The target is an ABC transporter from an unclassified Lysobacter, possibly a single domain of it.

Target sequence: MITLRTLGMMAAALMVSACGILPAKQDITLYDLPTNVTPDASWSHTDAQITVRRPSGLGLIDSSRILVRPTPNELQVYAGAAWVDSAPEVIQSAVVQLLEDSDATRTTLRRGGGVKGEFELLMDIRHFEADYSGASTPTVVVEISAKLVNNAARGVVENRVFRATAPAAGTDVAQVVAAFDRALSKASFDIAGWTLQNAR

Starting antibody Fv, numbered sequentially along each chain: VH: EVQLQESGPGLVKPGGSLSLSCAASGFTFSDYYMSWVRQTPERGLEWVAYIENSGGTYYAPSTVKGRFTVSRDNAKNTLYLQMNSLTSEDTAVYYCAASYPFKPGLLRYWGQGTLVTVSS VL: DIQMTQSPASLSASVGDRVTITCRASENIDNDLAWYQQKPGKSPKLLVYNADMRLEGVPSRFSGSGSGTDFSLTISSLQPEDFATYYCQHSKSVPPTFGSGTKLEIK

Here is the predicted structure of the unmutated complex.
């Protein structure tokens, strides 16, 4: 038999639990990756129009969750943290921004749009995660399979896997996000240069 | 056009000191990591030190004794290397070089080099 | 420190020849490998980064390959201007270190 005092304690416990689990959305920190990368002055210039397609990713990669691999067999997410957009869109924006900031100003770029360019850059995200690999602090791994497609003439022009890593200064989410910024900066620089070199 | 120019050649006696400078132009100096690299016929290319755009410094083990100090002046677009307690093993051509922060070891731009001779 | 073992130390070849220079890292450096060309009296010049990415203006006869610990630079048809010393260098960690160089000489 539940007494009125026991019922009140259970209701208070539920209220405390509800307040303690009140939407994590109110406590979620949103992170952006500015990827302030300077284009290389020697990168190729092209009159070709280049469309950057929204990258593909399986499972949790195609989300706004910040991924962590505490052990080789576990893939988890950081609590209380998310990207401002989904990871594919964050990556797409980094590559688009860099191509636009280069001297290839005649390049047509789109984010998720319908307009076809002469070339399309297709990206498949293999890894976008903080990876501990038995260490006390994680290393961020960005691994992207890229294909450049010529829509008018030839199908796939080139393909290549880009892998970039950056160690985090510690285990705090902000420190890990700083490492994501460095790794994505490295990967996006390499993808942009490769794209311009081959979009001819 | 990116240009890096080291100070002119130096001749110094063993135990002496020399300060090198590198003037940079054609890029936003404060956005780059800067390095010193030296070269001899016997040892080839050897990374000496680099300095982050924010001032953090890193030295090769060969400088572990604290003889060399790298610094930069972003307002003057100039990189410096202070070399103290020099020995004949420090005789080399010294280059300055620039890297992107996200690729700190990649030596994208090089100066022409300056000869430092340490002899009696 | 990561050690870079480069071979051969010197190589004689004729214009039109195909040559390959190798570089081995003492531990995994992923693709953080660069190749530099140096002509006598000049500073090194970056040719290839990320193991196989040519800088704009580098002739297509230069081709880098490899990942992990084993890397190579191939020149598919030597030209007179290619006779120089070539260095590999890792940028995986601090300190970045160089191979001992390969002097490519005209036969």
């Amino acid at each position: 038999m539940i007494t009125l005092r026991t019922l009140g304690m259970m209701a208070a416990a539920l209220m405390v639990s509800a307040c303690g689990i009140l939407p994590a959305k109110q406590d979620i920190t949103l992170y952006d990756l500015p990827t302030n990368v300077t284009p290389d002055a020697s990168w190729s210039h092209t009159d070709a129009q280049i469309t950057v397609r929204r990258p593909s990713g399986l499972g949790l990669i195609d989300s706004s969750r910040i991924l962590v691999r505490p052990t080789p067999n576990e893939l988890q997410v950081y609590a209380g943290a998310a990207w401002v957009d989904s990871a594919p869109e964050v990556i797409q924006s980094a590559v688009v921004q860099l191509l636009e900031d280069s001297d290839a100003t005649r390049t047509t770029l789109r984010r998720g749009g319908g307009v076809k360019g002469e070339f399309e850059l297709l990206m498949d995200i293999r890894h976008f995660e903080a990876d501990y690999s038995g260490a006390s602090t994680p290393t961020v791994v960005v691994e992207i399979s890229a294909k450049l497609v010529n829509n008018a003439a030839r199908g796939v022009v080139e393909n290549r896997v880009f892998r970039a890593t950056a160690p985090a200064a510690g285990t705090d989410v902000a420190q890990v996000v700083a490492a994501f910024d460095r790794a994505l900066s490295k990967a996006s620089f390499d993808i942009a240069g490769w794209t311009l070199q081959n979009a001819r | 056009e990116v240009q890096l120019q080291e100070s002119g050649p130096g001749l110094v006696k063993p135990g002496g000191s020399l300060s090198l400078s590198c003037a940079a132009s054609g890029f936003t100096f404060s956005d780059y990591y800067m390095s010193w690299v030296r070269q001899t016929p016997e040892r080839g290319l050897e990374w000496v030190a680099y300095i982050e755009n924010s001032g953090g410094t890193y030295y090769a083990p060969s400088t572990v004794k604290g003889r060399f100090t790298v610094s930069r002046d972003n307002a003057k677009n100039t990189l410096y290397l202070q070399m103290n307690s020099l020995t004949s093993e420090d005789t080399a051509v010294y280059y300055c070089a620039a890297s992107y922060p996200f690729k700190p070891g990649l030596l994208r731009y090089w100066g022409q080099g300056t000869l430092v001779t340490v002899s009696s | 420190d990561i050690q870079m073992t480069q071979s051969p130390a010197s190589l004689s070849a004729s214009v039109g020849d195909r040559v390959t220079i190798t570089c081995r890292a003492s531990e995994n450096i992923d693709n953080d490998l660069a190749w530099y060309q140096q002509k006598p009296g000049k500073s090194p010049k970056l040719l290839v980064y990320n193991a196989d990415m040519r800088l704009e203006g580098v002739p297509s006869r230069f081709s880098g390959s490899g990942s992990g610990t084993d890397f190579s630079l191939t020149i598919s048809s030597l030209q007179p201007e290619d006779f120089a010393t070539y260095y590999c260098q890792h940028s995986k960690s601090v300190p970045p270190t160089f191979g001992s160089g390969t002097k490519l000489e005209i036969k």

All structures and binding effects here are model predictions, not experimental findings.

Heavy K103H with light M53Y produces tighter predicted binding than the starting design. In CDR-H3, His103 still rests against target Lys186 but gives up the lysine's salt bridge to Asp190 and its contact with Phe189. In CDR-L2, Met53 lies against target Arg160 and Trp194, whereas Tyr53 meets Gly193 and Gln197 and hydrogen-bonds to the Gly193 backbone. The ring may suit the space beside this glycine, but neither mutation is tested alone. This variant becomes the template, the design that receives further mutations.

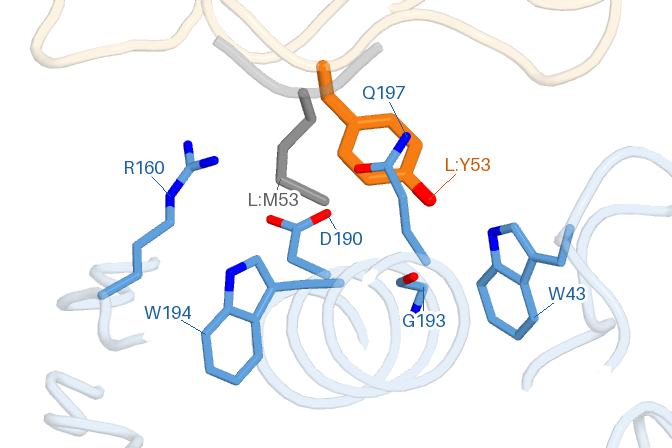
Light M53Y near target Gly193, Trp194 and Gln197, with the old side chain gray, the new one orange and target residues blue. Here and below, any dashes link polar atoms that lie close in one sampled model; the text goes by what most predictions agree on, which may be fewer bonds.

Carrying heavy D31E and F102I, the binder is expected to attach far less firmly than the template. Heavy Asp31 normally hydrogen-bonds to target Thr38, while Phe102 spreads across Val37, Arg182, Ser185, Lys186 and Phe189. Isoleucine may cover that surface poorly, but the variant has no reliable modelled placement and either mutation could be responsible. The template stays.

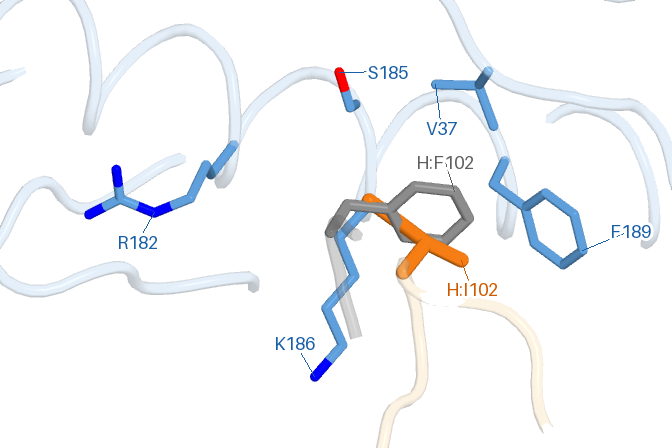
Heavy F102I with target Val37, Lys186 and Phe189.

Light Y49I with Y53Q is predicted to impair binding severely. The pair removes framework Tyr49, which lies against target Phe189, and the ring beside Gly193 and Gln197. Aromatic cover of this helix may matter, though the new contacts are too uncertain to read. Both tyrosines are kept.

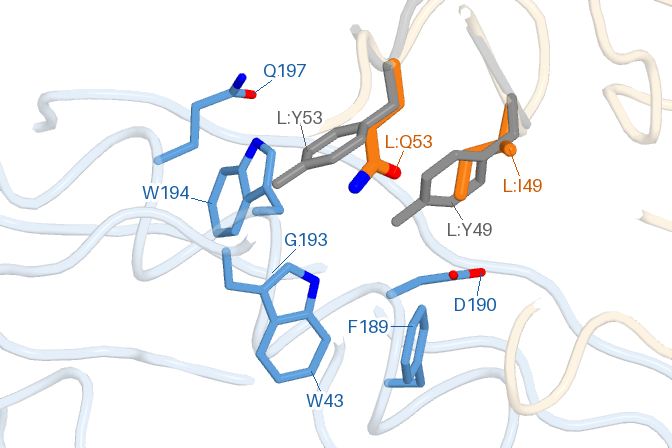
Light Y49I and Y53Q, overlaid on the earlier pose, near target Phe189, Gly193 and Gln197.

Light N50S appears in the model to improve binding. Asn50 hydrogen-bonds to target Asp190, while Ser50 bonds to Arg160 through both backbone and side chain. Light Tyr53 loses its bond to Gly193, but heavy His103, heavy Arg108 and light Asp30 settle against target Phe189, Asp40 and Arg163, respectively. A smaller polar residue may let the surfaces fit more closely. This variant is the new template.

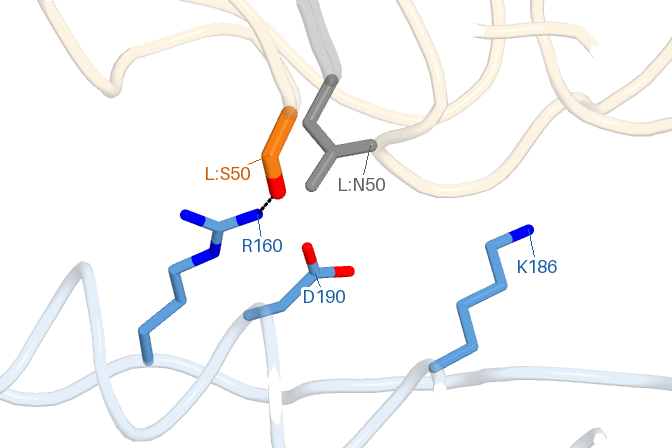
Light N50S with target Arg160 and Asp190.

Per the model, binding after light D52T and L55F moves sharply downward. Threonine cannot reproduce the salt bridge from light Asp52 to target Arg160, and phenylalanine adds bulk where Leu55 touches target Ser42. Either could be costly, and no dependable structure emerges to separate them. Both are dropped.

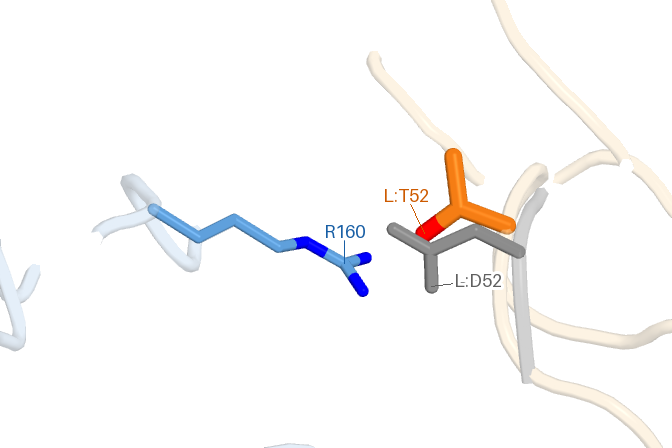
Light D52T, overlaid on the earlier pose, beside target Arg160.

Modelling suggests that, upon heavy R108K, the binder loses much of its affinity. Lysine keeps the salt bridge to target Asp40 and hydrogen-bonds to Ser42, but lacks arginine's close packing against Asp40. Heavy Tyr100 also loses contact with target Thr38. Charge alone seems insufficient, perhaps because arginine's flat guanidinium group supplies shape too. Arg108 stays.

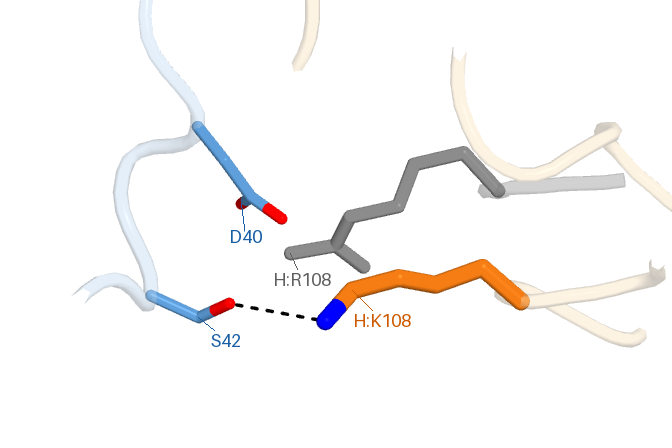
Heavy R108K with target Asp40 and Ser42.

Heavy Y100R, compared with the template, produces tighter predicted binding. Tyr100 touches target Thr38 and Phe189 and hydrogen-bonds to Asp40. Arg100 instead bonds to the Thr38 side chain and the backbone of Thr38 and Pro39. A long hydrogen-bond donor plausibly suits this loop's exposed carbonyls, even though heavy His103 and Arg108 lose some packing. The variant takes over as template.

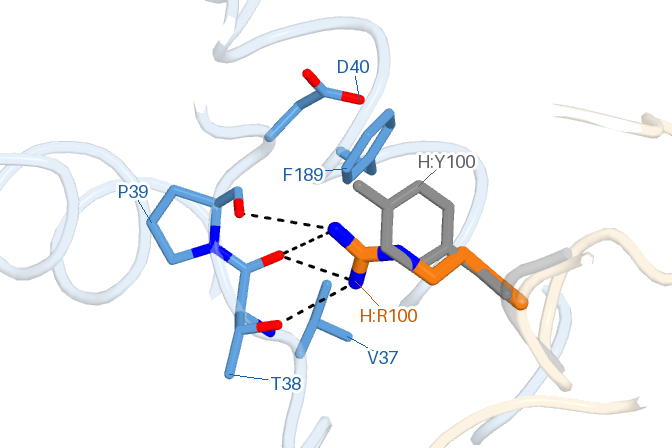
Heavy Y100R with target Thr38, Pro39, Asp40 and Phe189.

With heavy R108Q and light R54T, the binder is expected to attach less firmly. Arg108's salt bridge to target Asp40 and bond to Ser42 give way to a neutral hydrogen bond with Asp40. In the light chain, the backbone of Arg54 bonds to target Gln197, which Thr54 only grazes. Both losses could contribute, and neither mutation is kept.

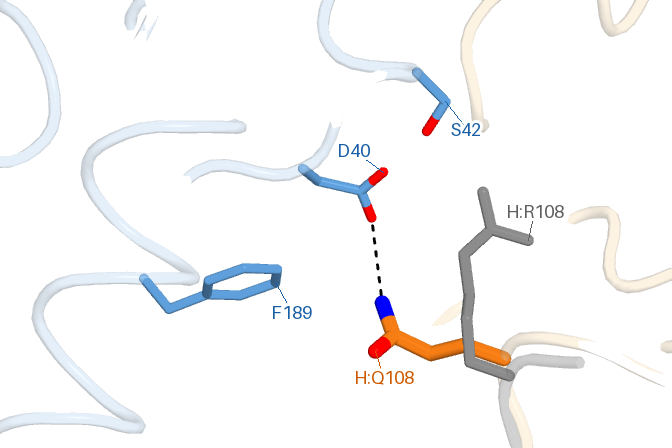
Heavy R108Q with target Asp40 and Ser42.

Light R54L is worth a look because it changes that position alone, and it is predicted to impair binding. The backbone bond to target Gln197 disappears again, and light Asp30 packs less against Arg163, although light Tyr53 regains its bond to Gly193. Since leucine has the same backbone atoms, arginine's side chain may help by positioning CDR-L2. The template is unchanged.

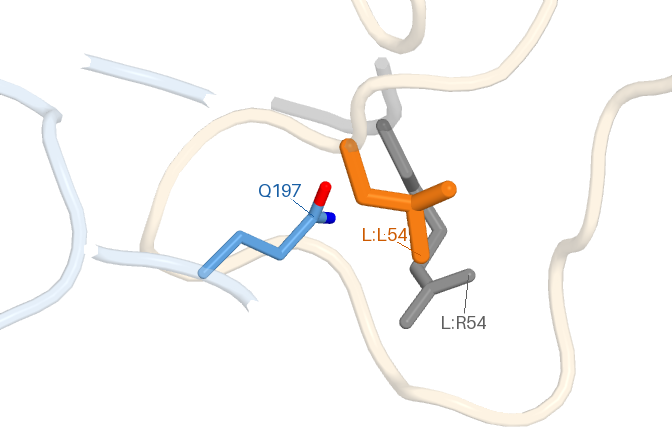
Light R54L beside target Gln197.

Light D32R with R54V appears in the model to impair binding greatly. Asp32 in CDR-L1 forms a salt bridge with target Lys186, so arginine would bring like charges together, while valine again removes light Arg54. Repulsion is plausible, but the pair yields no trustworthy complex to confirm it and is set aside.

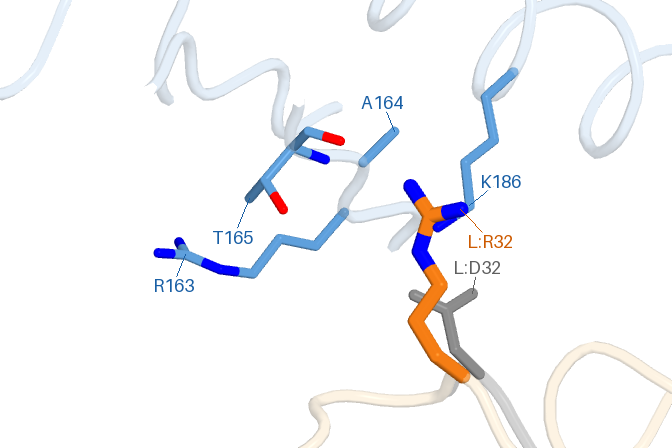
Light D32R, overlaid on the earlier pose, near target Arg163 and Lys186.

Per the model, heavy F102Y moves binding downward. Tyrosine keeps most of phenylalanine's contacts but loses target Arg182. Heavy Arg100 and His103 gain contact with target Phe189, and His103 bonds to Asp190 as light Ser50 loses the bond it makes there in the current template. The added hydroxyl may disturb a snug fit, so Phe102 stays.

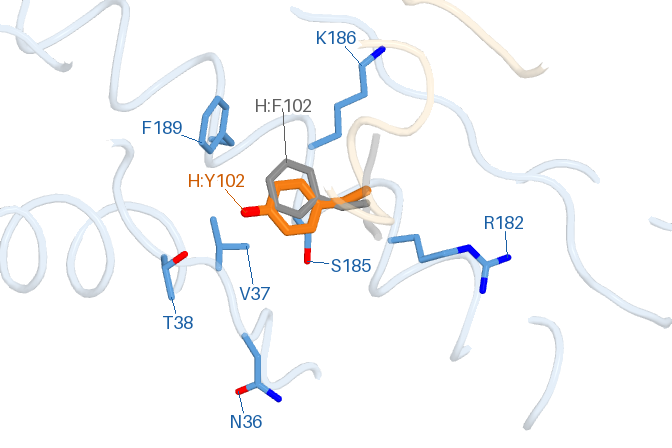
Heavy F102Y with target Val37, Arg182, Lys186 and Phe189.

Modelling suggests that, upon light D30S and K92I, the binder roughly retains its affinity. Ser30 trades aspartate's salt bridge with target Arg163 for a hydrogen bond to Thr165, and Ile92 loses lysine's faint contact with Thr165. Light Tyr49 shifts from target Trp43 and Phe189 to Asp190, and other hydrogen bonds form and break. Gains may offset losses, and the template stands.

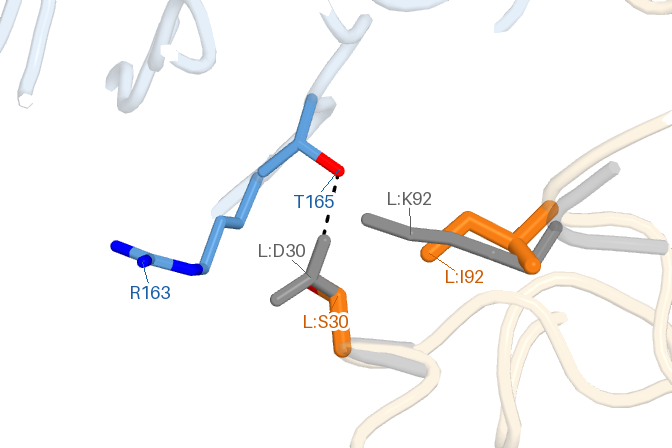
Light D30S and K92I near target Arg163 and Thr165, with the old binder overlaid on the new pose.

Heavy S54D produces about the same predicted binding as the template. Neither residue at this CDR-H2 position makes lasting contact with the target, so the added charge probably has no partner. It is not carried forward.

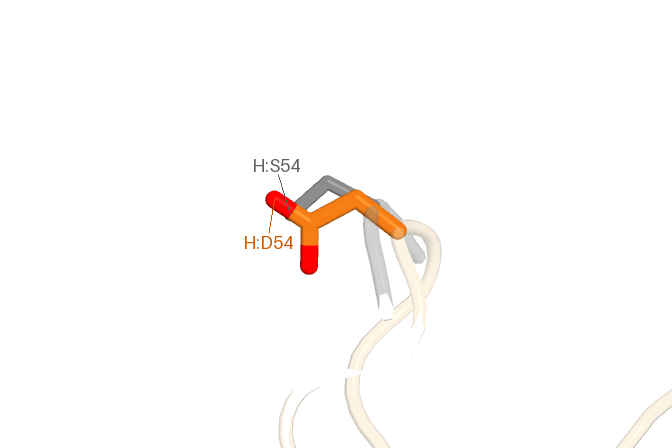
Heavy S54D, with no target residue close enough to draw.

Carrying light D52E and K92T, the binder is expected to attach far less firmly. Glutamate keeps Asp52's charge, but its extra length might spoil the salt bridge to target Arg160. Light Lys92 only brushes target Thr165 and is replaced without net loss in the D30S and K92I variant, so suspicion falls on position 52. The variant's placement is too uncertain to settle this, and both mutations are dropped.

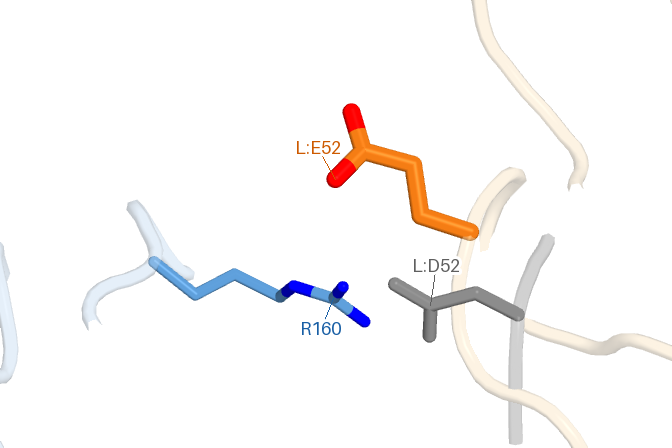
Light D52E beside target Arg160.

Light P96L is predicted to impair binding severely. Neither residue at this CDR-L3 position steadily touches the target, and heavy His103 even gains contacts with target Phe189 and Asp190, so the contacts do not explain the result. Proline may maintain the loop's shape or the fit between heavy and light chains, and it stays.

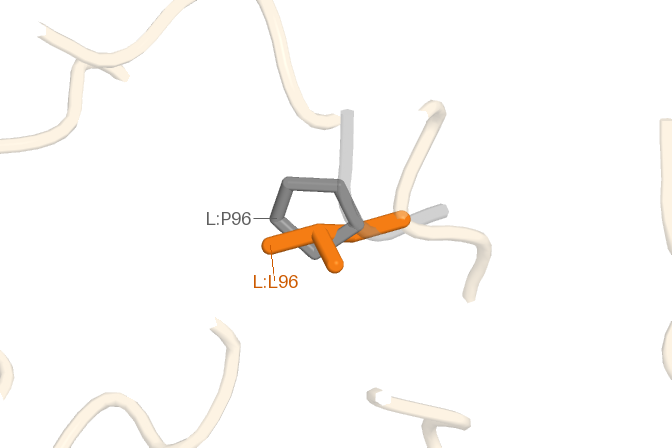
Light P96L, with no target residue close enough to draw.

The best design overall combines heavy Y100R and K103H with light N50S and M53Y, and is predicted to bind far better than the start.

Final sequence: VH: EVQLQESGPGLVKPGGSLSLSCAASGFTFSDYYMSWVRQTPERGLEWVAYIENSGGTYYAPSTVKGRFTVSRDNAKNTLYLQMNSLTSEDTAVYYCAASRPFHPGLLRYWGQGTLVTVSS VL: DIQMTQSPASLSASVGDRVTITCRASENIDNDLAWYQQKPGKSPKLLVYSADYRLEGVPSRFSGSGSGTDFSLTISSLQPEDFATYYCQHSKSVPPTFGSGTKLEIK

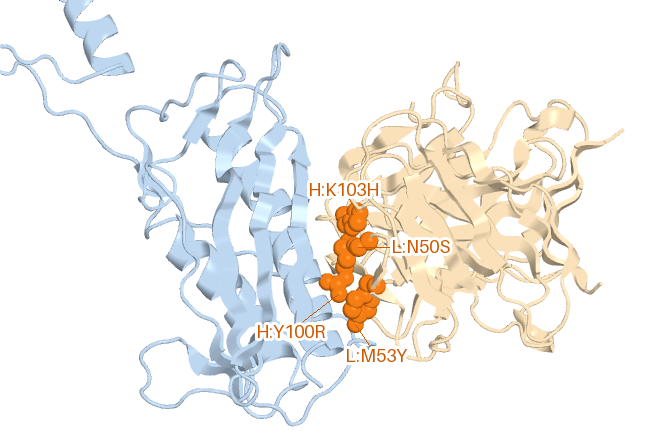
The final complex, with the target pale blue, the binder pale orange and side chains that differ from the start as orange spheres.

Against this target, the predictions favor an interface carried by CDR-H3 and CDR-L2. On the heavy chain, they favor arginine at 100 for the target's Thr38–Pro39 backbone, phenylalanine at 102 for the patch around Val37 and Phe189, and arginine at 108 for Asp40 and Ser42. On the light chain, they favor a small polar residue at 50, near target Arg160 and Asp190, and arginine at 54, by Gln197. With less certainty, because they change only in pairs, they also favor heavy His103, tyrosines at light 49 and 53 against the target helix, and aspartates at light 32 and 52 facing Lys186 and Arg160.

Light 30 and 92 and heavy 54 seem more forgiving. The predictions argue against a positive charge facing target Lys186, against replacing light Pro96 with leucine, and against assuming that similar side chains, such as lysine for heavy Arg108 or tyrosine for heavy Phe102, will do the same job.